The binder covered a patch on an ATP-binding protein from an unclassified Streptomyces, made of a short strand and two loops, with aromatic rings and prolines set among polar groups. The starting design, a 65-residue minibinder, met it with its second and third helices and the loop between them. All structures and binding outcomes here were computed, and none was measured.

Target: MQLDAESTPVITSRYPLCVPADPTAPQVARIKGRTGLTMLGWPGSHLDAVEVLGVLVINALEHGTTPGAIRQLHACLSVTETRELLIDATDYNPTFRDFERAVAGELGQGLWRARQLGASISWSAAPDFSSKTVRAAMRPLGRGAL

Starting binder: SAGRYHLSKALRRRMRRIARRHGVSPRRLRRLMRRLEKALAIAKGDKSAQAHLVRQALETLEAGQ

Each variant was compared with the reference, the best design up to that point.

## Variant 1: L36W + I42S

Binder Leu36 rested against target Phe129, while Ile42 touched Pro94 and made a backbone hydrogen bond to Arg97. Predicted binding was essentially unchanged, so the reference stayed. Trp36 kept the Phe129 contact and hydrogen-bonded to the Pro127 backbone, but Ser42 left Pro94 and other binder residues came off Phe129. The gains and losses may have cancelled.

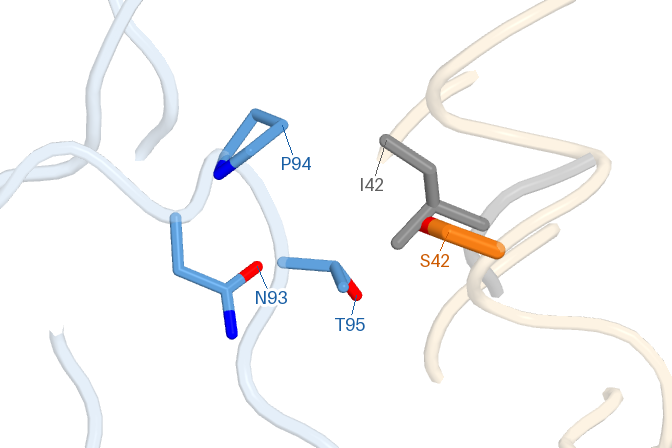
I42S near target Asn93, Pro94 and Thr95, with the old side chain gray, the new one orange and the target blue. Throughout, dashed lines are the polar contacts of just the one model drawn; only those that persist from model to model count as bonds in the text.

## Variant 2: L36F + H52L

Leu36 again changed, along with binder His52, which lay against target Trp123 and hydrogen-bonded to its backbone. The pair was predicted to weaken binding. No reliable pose emerged. Leucine cannot form a side-chain hydrogen bond, a possible cost, though Phe36 could also have been responsible.

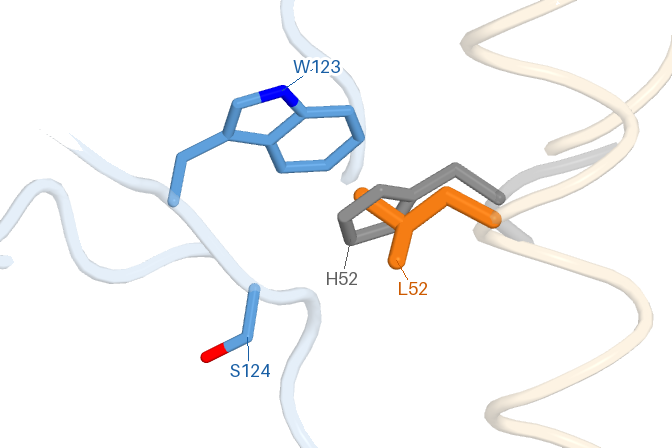
H52L beside target Trp123 and Ser124.

## Variant 3: D46Q + Q56I

In the binder's loop, Asp46 hydrogen-bonded to the backbone of target Asp98, despite their like charges. Binder Gln56 lay across Ser124 and Ala125 and bonded to the Ala125 backbone. The result was a large predicted loss, with no dependable model of the complex. Giving up these polar attachments may have outweighed any relief of charge repulsion.

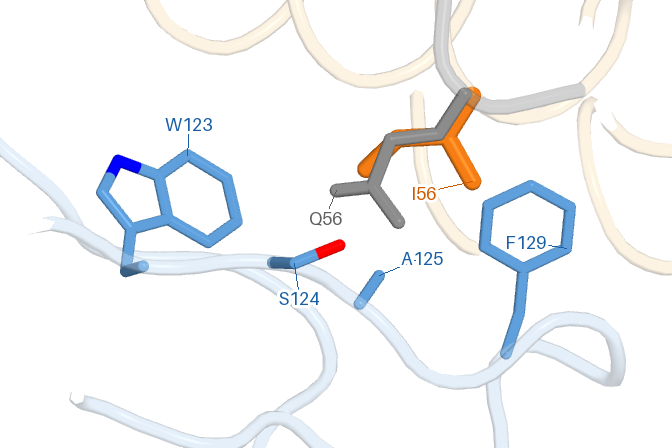
Q56I with target Trp123, Ser124, Ala125 and Phe129.

## Variant 4: Q56S

This time Gln56, with its hold on the target strand, changed alone. The modelled interaction got weaker, and the binder's placement became uncertain. Serine is polar but probably too short to replace glutamine, which could both lie along the strand and reach its backbone.

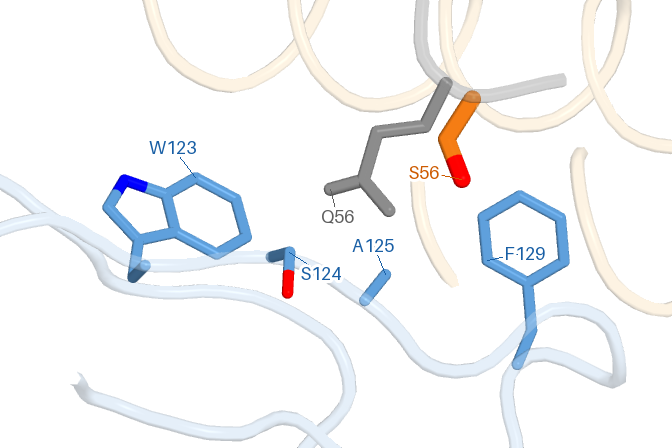
Q56S with target Trp123, Ser124, Ala125 and Phe129.

## Variant 5: A43S + H52K

Binder Ala43 touched target Thr95, and His52 met both the side chain and backbone of Trp123. Together the substitutions gave a large predicted gain and became the reference.

Ser43 now hydrogen-bonded to Thr95, while Lys52 preserved both kinds of Trp123 contact. Elsewhere, binder Arg35 formed a salt bridge and a hydrogen bond with target Asp128, and binder Thr60 bonded to the Pro127 backbone. A small hydroxyl suits a neighboring threonine, and lysine offers a greasy stem with a donor at its tip. Both plausibly helped, but their shares could not be separated.

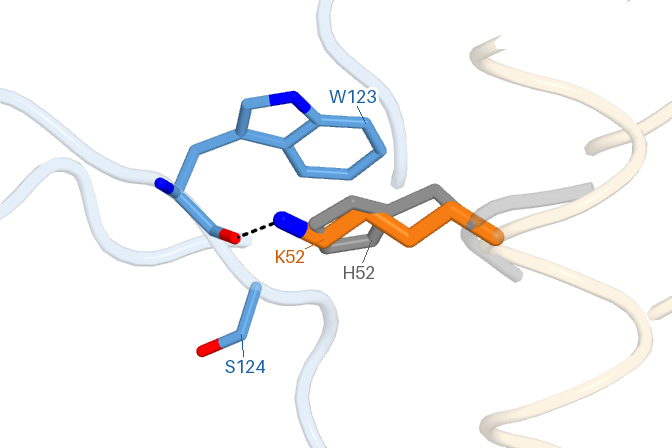
H52K beside target Trp123 and Ser124.

## Variant 6: L36K + S43A

Leu36 sat on target Phe129, and Ser43 held the new bond to Thr95. Replacing them was computed to be strongly unfavorable, and the complex could not be modelled with confidence. Alanine lacks the hydroxyl, and lysine would bring a charge into a hydrophobic contact, so either could have hurt.

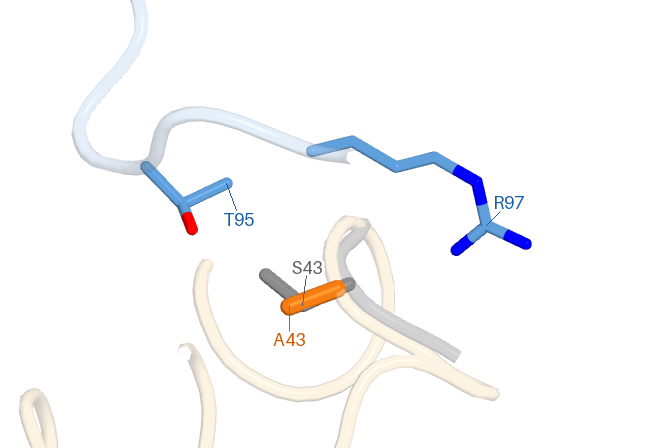
S43A near target Thr95 and Arg97.

## Variant 7: S43A + Q56F

Both original residues made hydrogen bonds, Ser43 to target Thr95 and Gln56 to the Ala125 backbone. Another large predicted loss followed. Phe56 spread over Trp123, Ser124, Ala125 and Phe129, yet both hydrogen bonds disappeared, as did those from binder Lys52 and Thr60 and the Arg35 salt bridge. Extra nonpolar contact apparently could not pay for this polar network.

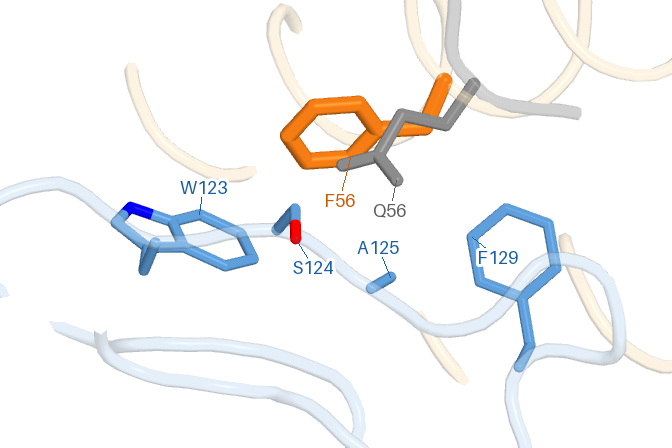
Q56F with target Trp123, Ser124, Ala125 and Phe129.

## Variant 8: R35K + A57D

Binder Arg35 engaged the charge and backbone of target Asp128, and Ala57 sat against Phe129. The substitutions were predicted to destabilize the complex severely, and no trustworthy pose was found. Aspartate would put a negative charge against an aromatic ring, near an acidic loop. Lysine keeps arginine's charge but may not have matched its hydrogen-bonding geometry.

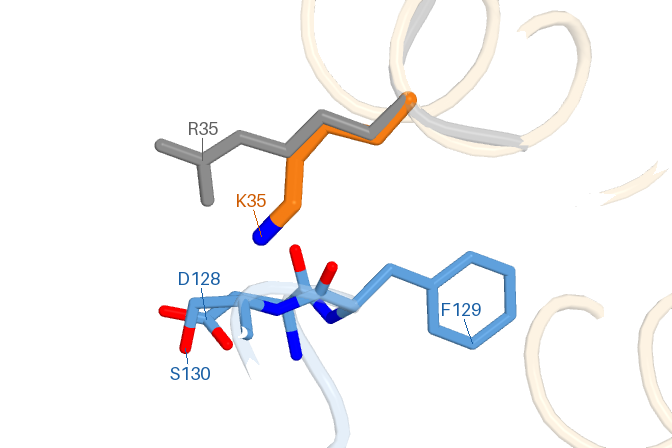
R35K, laid onto the earlier design's pose, with target Asp128, Phe129 and Ser130.

## Variant 9: K44G + A49Q

Binder Lys44 made a backbone hydrogen bond to target Arg97, while Ala49 only grazed Thr95, Phe96 and Trp123. The modelled interaction became much weaker, with the binding arrangement unresolved. Glycine might have loosened the binder's loop, or glutamine might have crowded a space that fitted alanine.

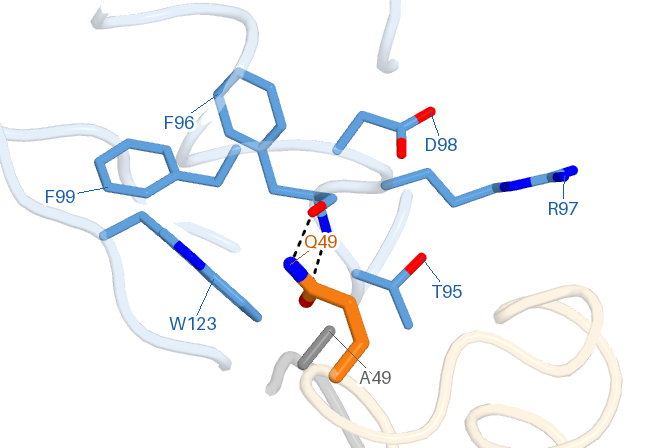
A49Q among target Thr95, Phe96, Arg97, Asp98, Phe99 and Trp123.

## Variant 10: I42L + Q65M

In the reference, Ile42 contacted target Pro94 and Thr95, and the binder's terminal Gln65 just brushed Pro127. This pair was predicted to strengthen binding and was carried forward. Leu42 settled on Pro94, and Met65 lay against Pro127. Proline rings make good partners for nonpolar side chains, so either substitution could have supplied the benefit.

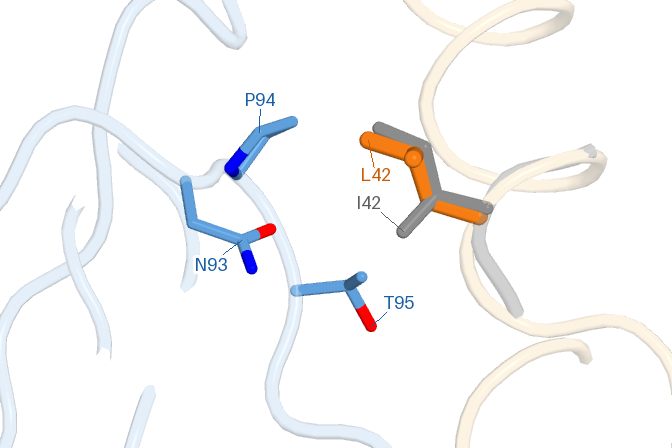
I42L near target Asn93, Pro94 and Thr95.

## Variant 11: L42K

Only Leu42, the residue on target Pro94, was replaced. The change was computed to be unfavorable. Lys42 skimmed target Thr65, Asn93, Pro94, Thr95 and Arg97 without settling on any. Lost proline packing probably contributed, but since serine had been tolerated here in variant 1, a positive charge near Arg97 may also have mattered.

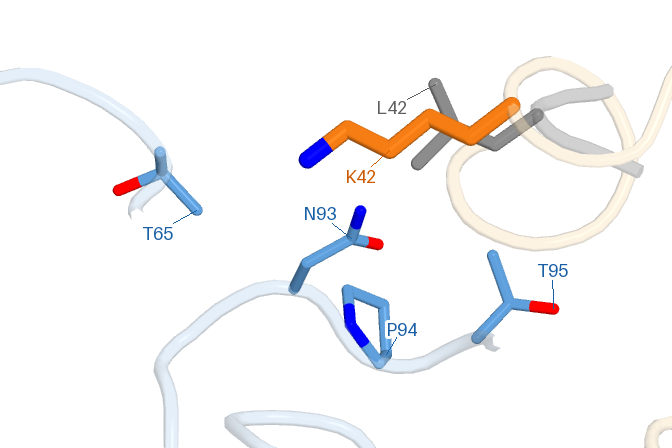
L42K with target Thr65, Asn93, Pro94 and Thr95.

## Variant 12: L32M + K52R

Binder Leu32 touched target Phe129, and Lys52 held Trp123. The variant showed a predicted loss. Met32 and Arg52 reproduced their predecessors' contacts, so the direct interactions did not explain it. A small shift may have been involved: binder Ala39 left Phe129 and Thr60 lost its bond to Pro127, although Ser48 gained one to target Glu100.

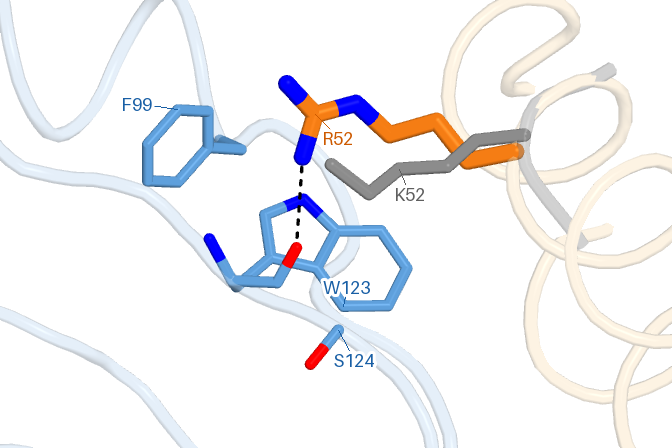
K52R with target Phe99, Trp123 and Ser124.

## Variant 13: L36A + L53V

Both binder leucines contacted target Phe129, and Leu53 also reached Thr95 and Trp123. Shortening them made no appreciable difference to predicted binding, and the reference was retained. Ala36 hardly reached Phe129, while Val53 kept only that contact. Full leucine bulk seemed unnecessary at these positions, at least with nonpolar replacements.

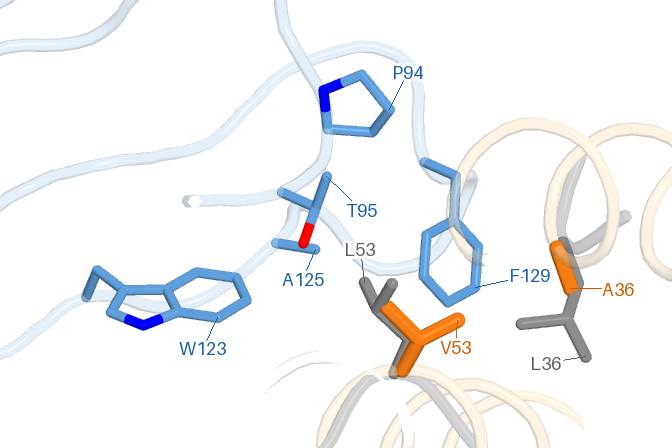
L53V and L36A with target Pro94, Thr95, Trp123, Ala125 and Phe129.

## Variant 14: D46S + L53S

Asp46 bonded to the target's Asp98 backbone, and Leu53 spanned Thr95, Trp123 and Phe129. Introducing the serines was predicted to weaken binding greatly. Ser46 switched to Arg97, Ser53 touched only Phe129, and binder Ser43 lost its hydrogen bond to Thr95. Valine had given up the same contacts at position 53 without apparent cost, which suggested that polarity there, or the altered loop attachment, was the problem.

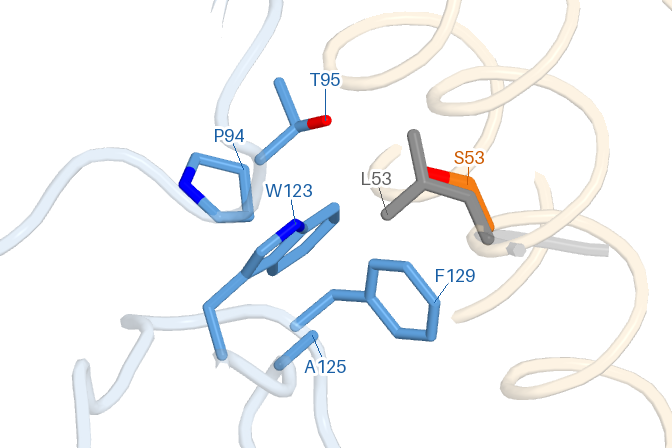
L53S with target Pro94, Thr95, Trp123, Ala125 and Phe129.

## Variant 15: L32W

Leu32, which leaned on target Phe129, changed alone. The substitution was predicted to stabilize the complex, making this the new reference. Trp32 kept the Phe129 contact and added a hydrogen bond to the Pro127 backbone. An indole offers both an aromatic face and an NH donor, which likely suited this loop. The gain came despite loss of the Arg35 salt bridge and of contacts from Ala39 to Phe129 and Leu53 to Thr95.

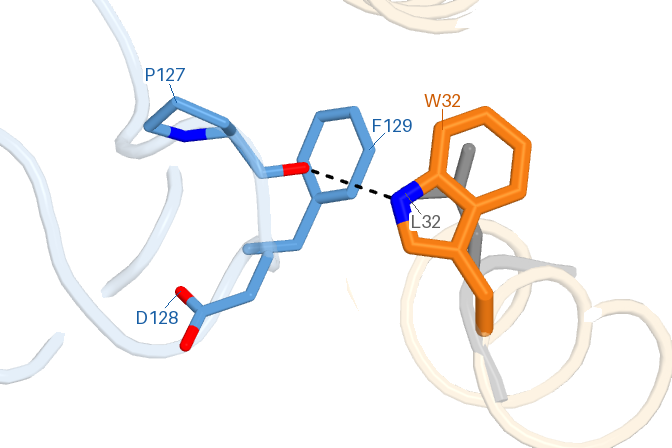
L32W with target Pro127, Asp128 and Phe129.

## Variant 16: L36Q + K52M

Leu36 still contacted target Phe129, and Lys52 lay along Trp123 and bonded to its backbone. The outcome was a large predicted loss, without a credible pose. Methionine resembles lysine's stem but lacks its donor, and glutamine would place a polar amide against Phe129. Either could account for the result.

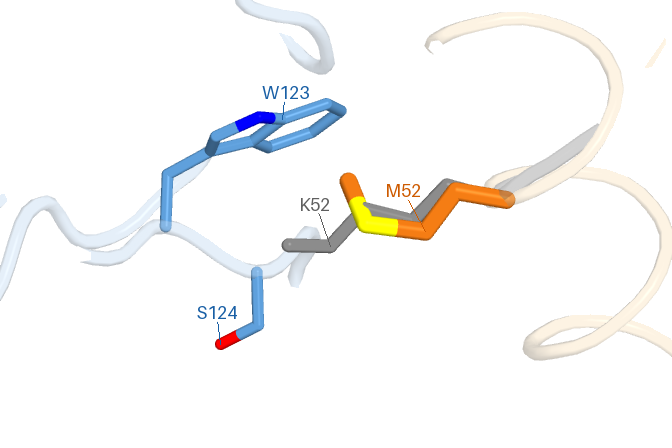
K52M, laid onto the earlier design's pose, beside target Trp123 and Ser124.

## The overall design

The best design was variant 15, carrying L32W + I42L + A43S + H52K + Q65M. It showed a large predicted gain over the start, with a confidently modelled interface.

Final binder: SAGRYHLSKALRRRMRRIARRHGVSPRRLRRWMRRLEKALALSKGDKSAQAKLVRQALETLEAGM

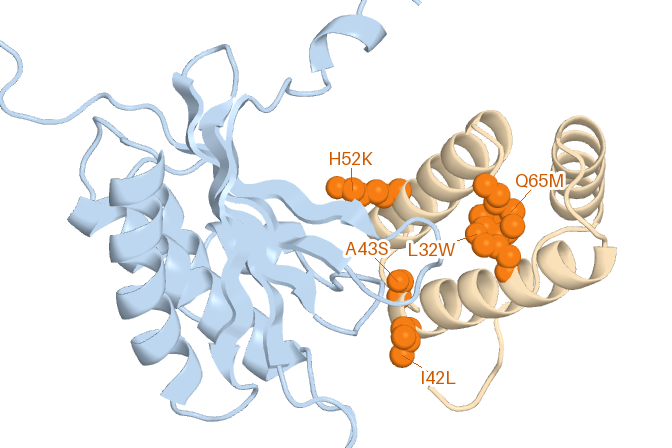
The final complex, with the target pale blue, the binder pale orange and side chains that differ from the start as orange spheres.

## What this target wanted

The predictions favored nonpolar cover for target Phe129 and Pro94, surrounded by well-placed hydrogen bonds. Around Phe129, that meant binder Trp32, which also reached the Pro127 backbone, and nonpolar residues at 36, 53 and 57, with some freedom of size at 36 and 53. Leucine at 42 suited Pro94 better than lysine did.

Along the target strand, the models preferred Gln56 for the Ala125 backbone and Lys52 for Trp123. The other polar attachments were binder Ser43 to Thr95, Lys44 to Arg97, Asp46 to Asp98 and Arg35 to the Asp128 backbone.

The predictions argued against polar or charged replacements at 36, 53 and 57, a shortened side chain at 56, and trading the hydrogen bonds at 43, 52 or 56 for nonpolar contact. Most of these preferences came from paired substitutions, and only L32W, Q56S and L42K were assessed alone.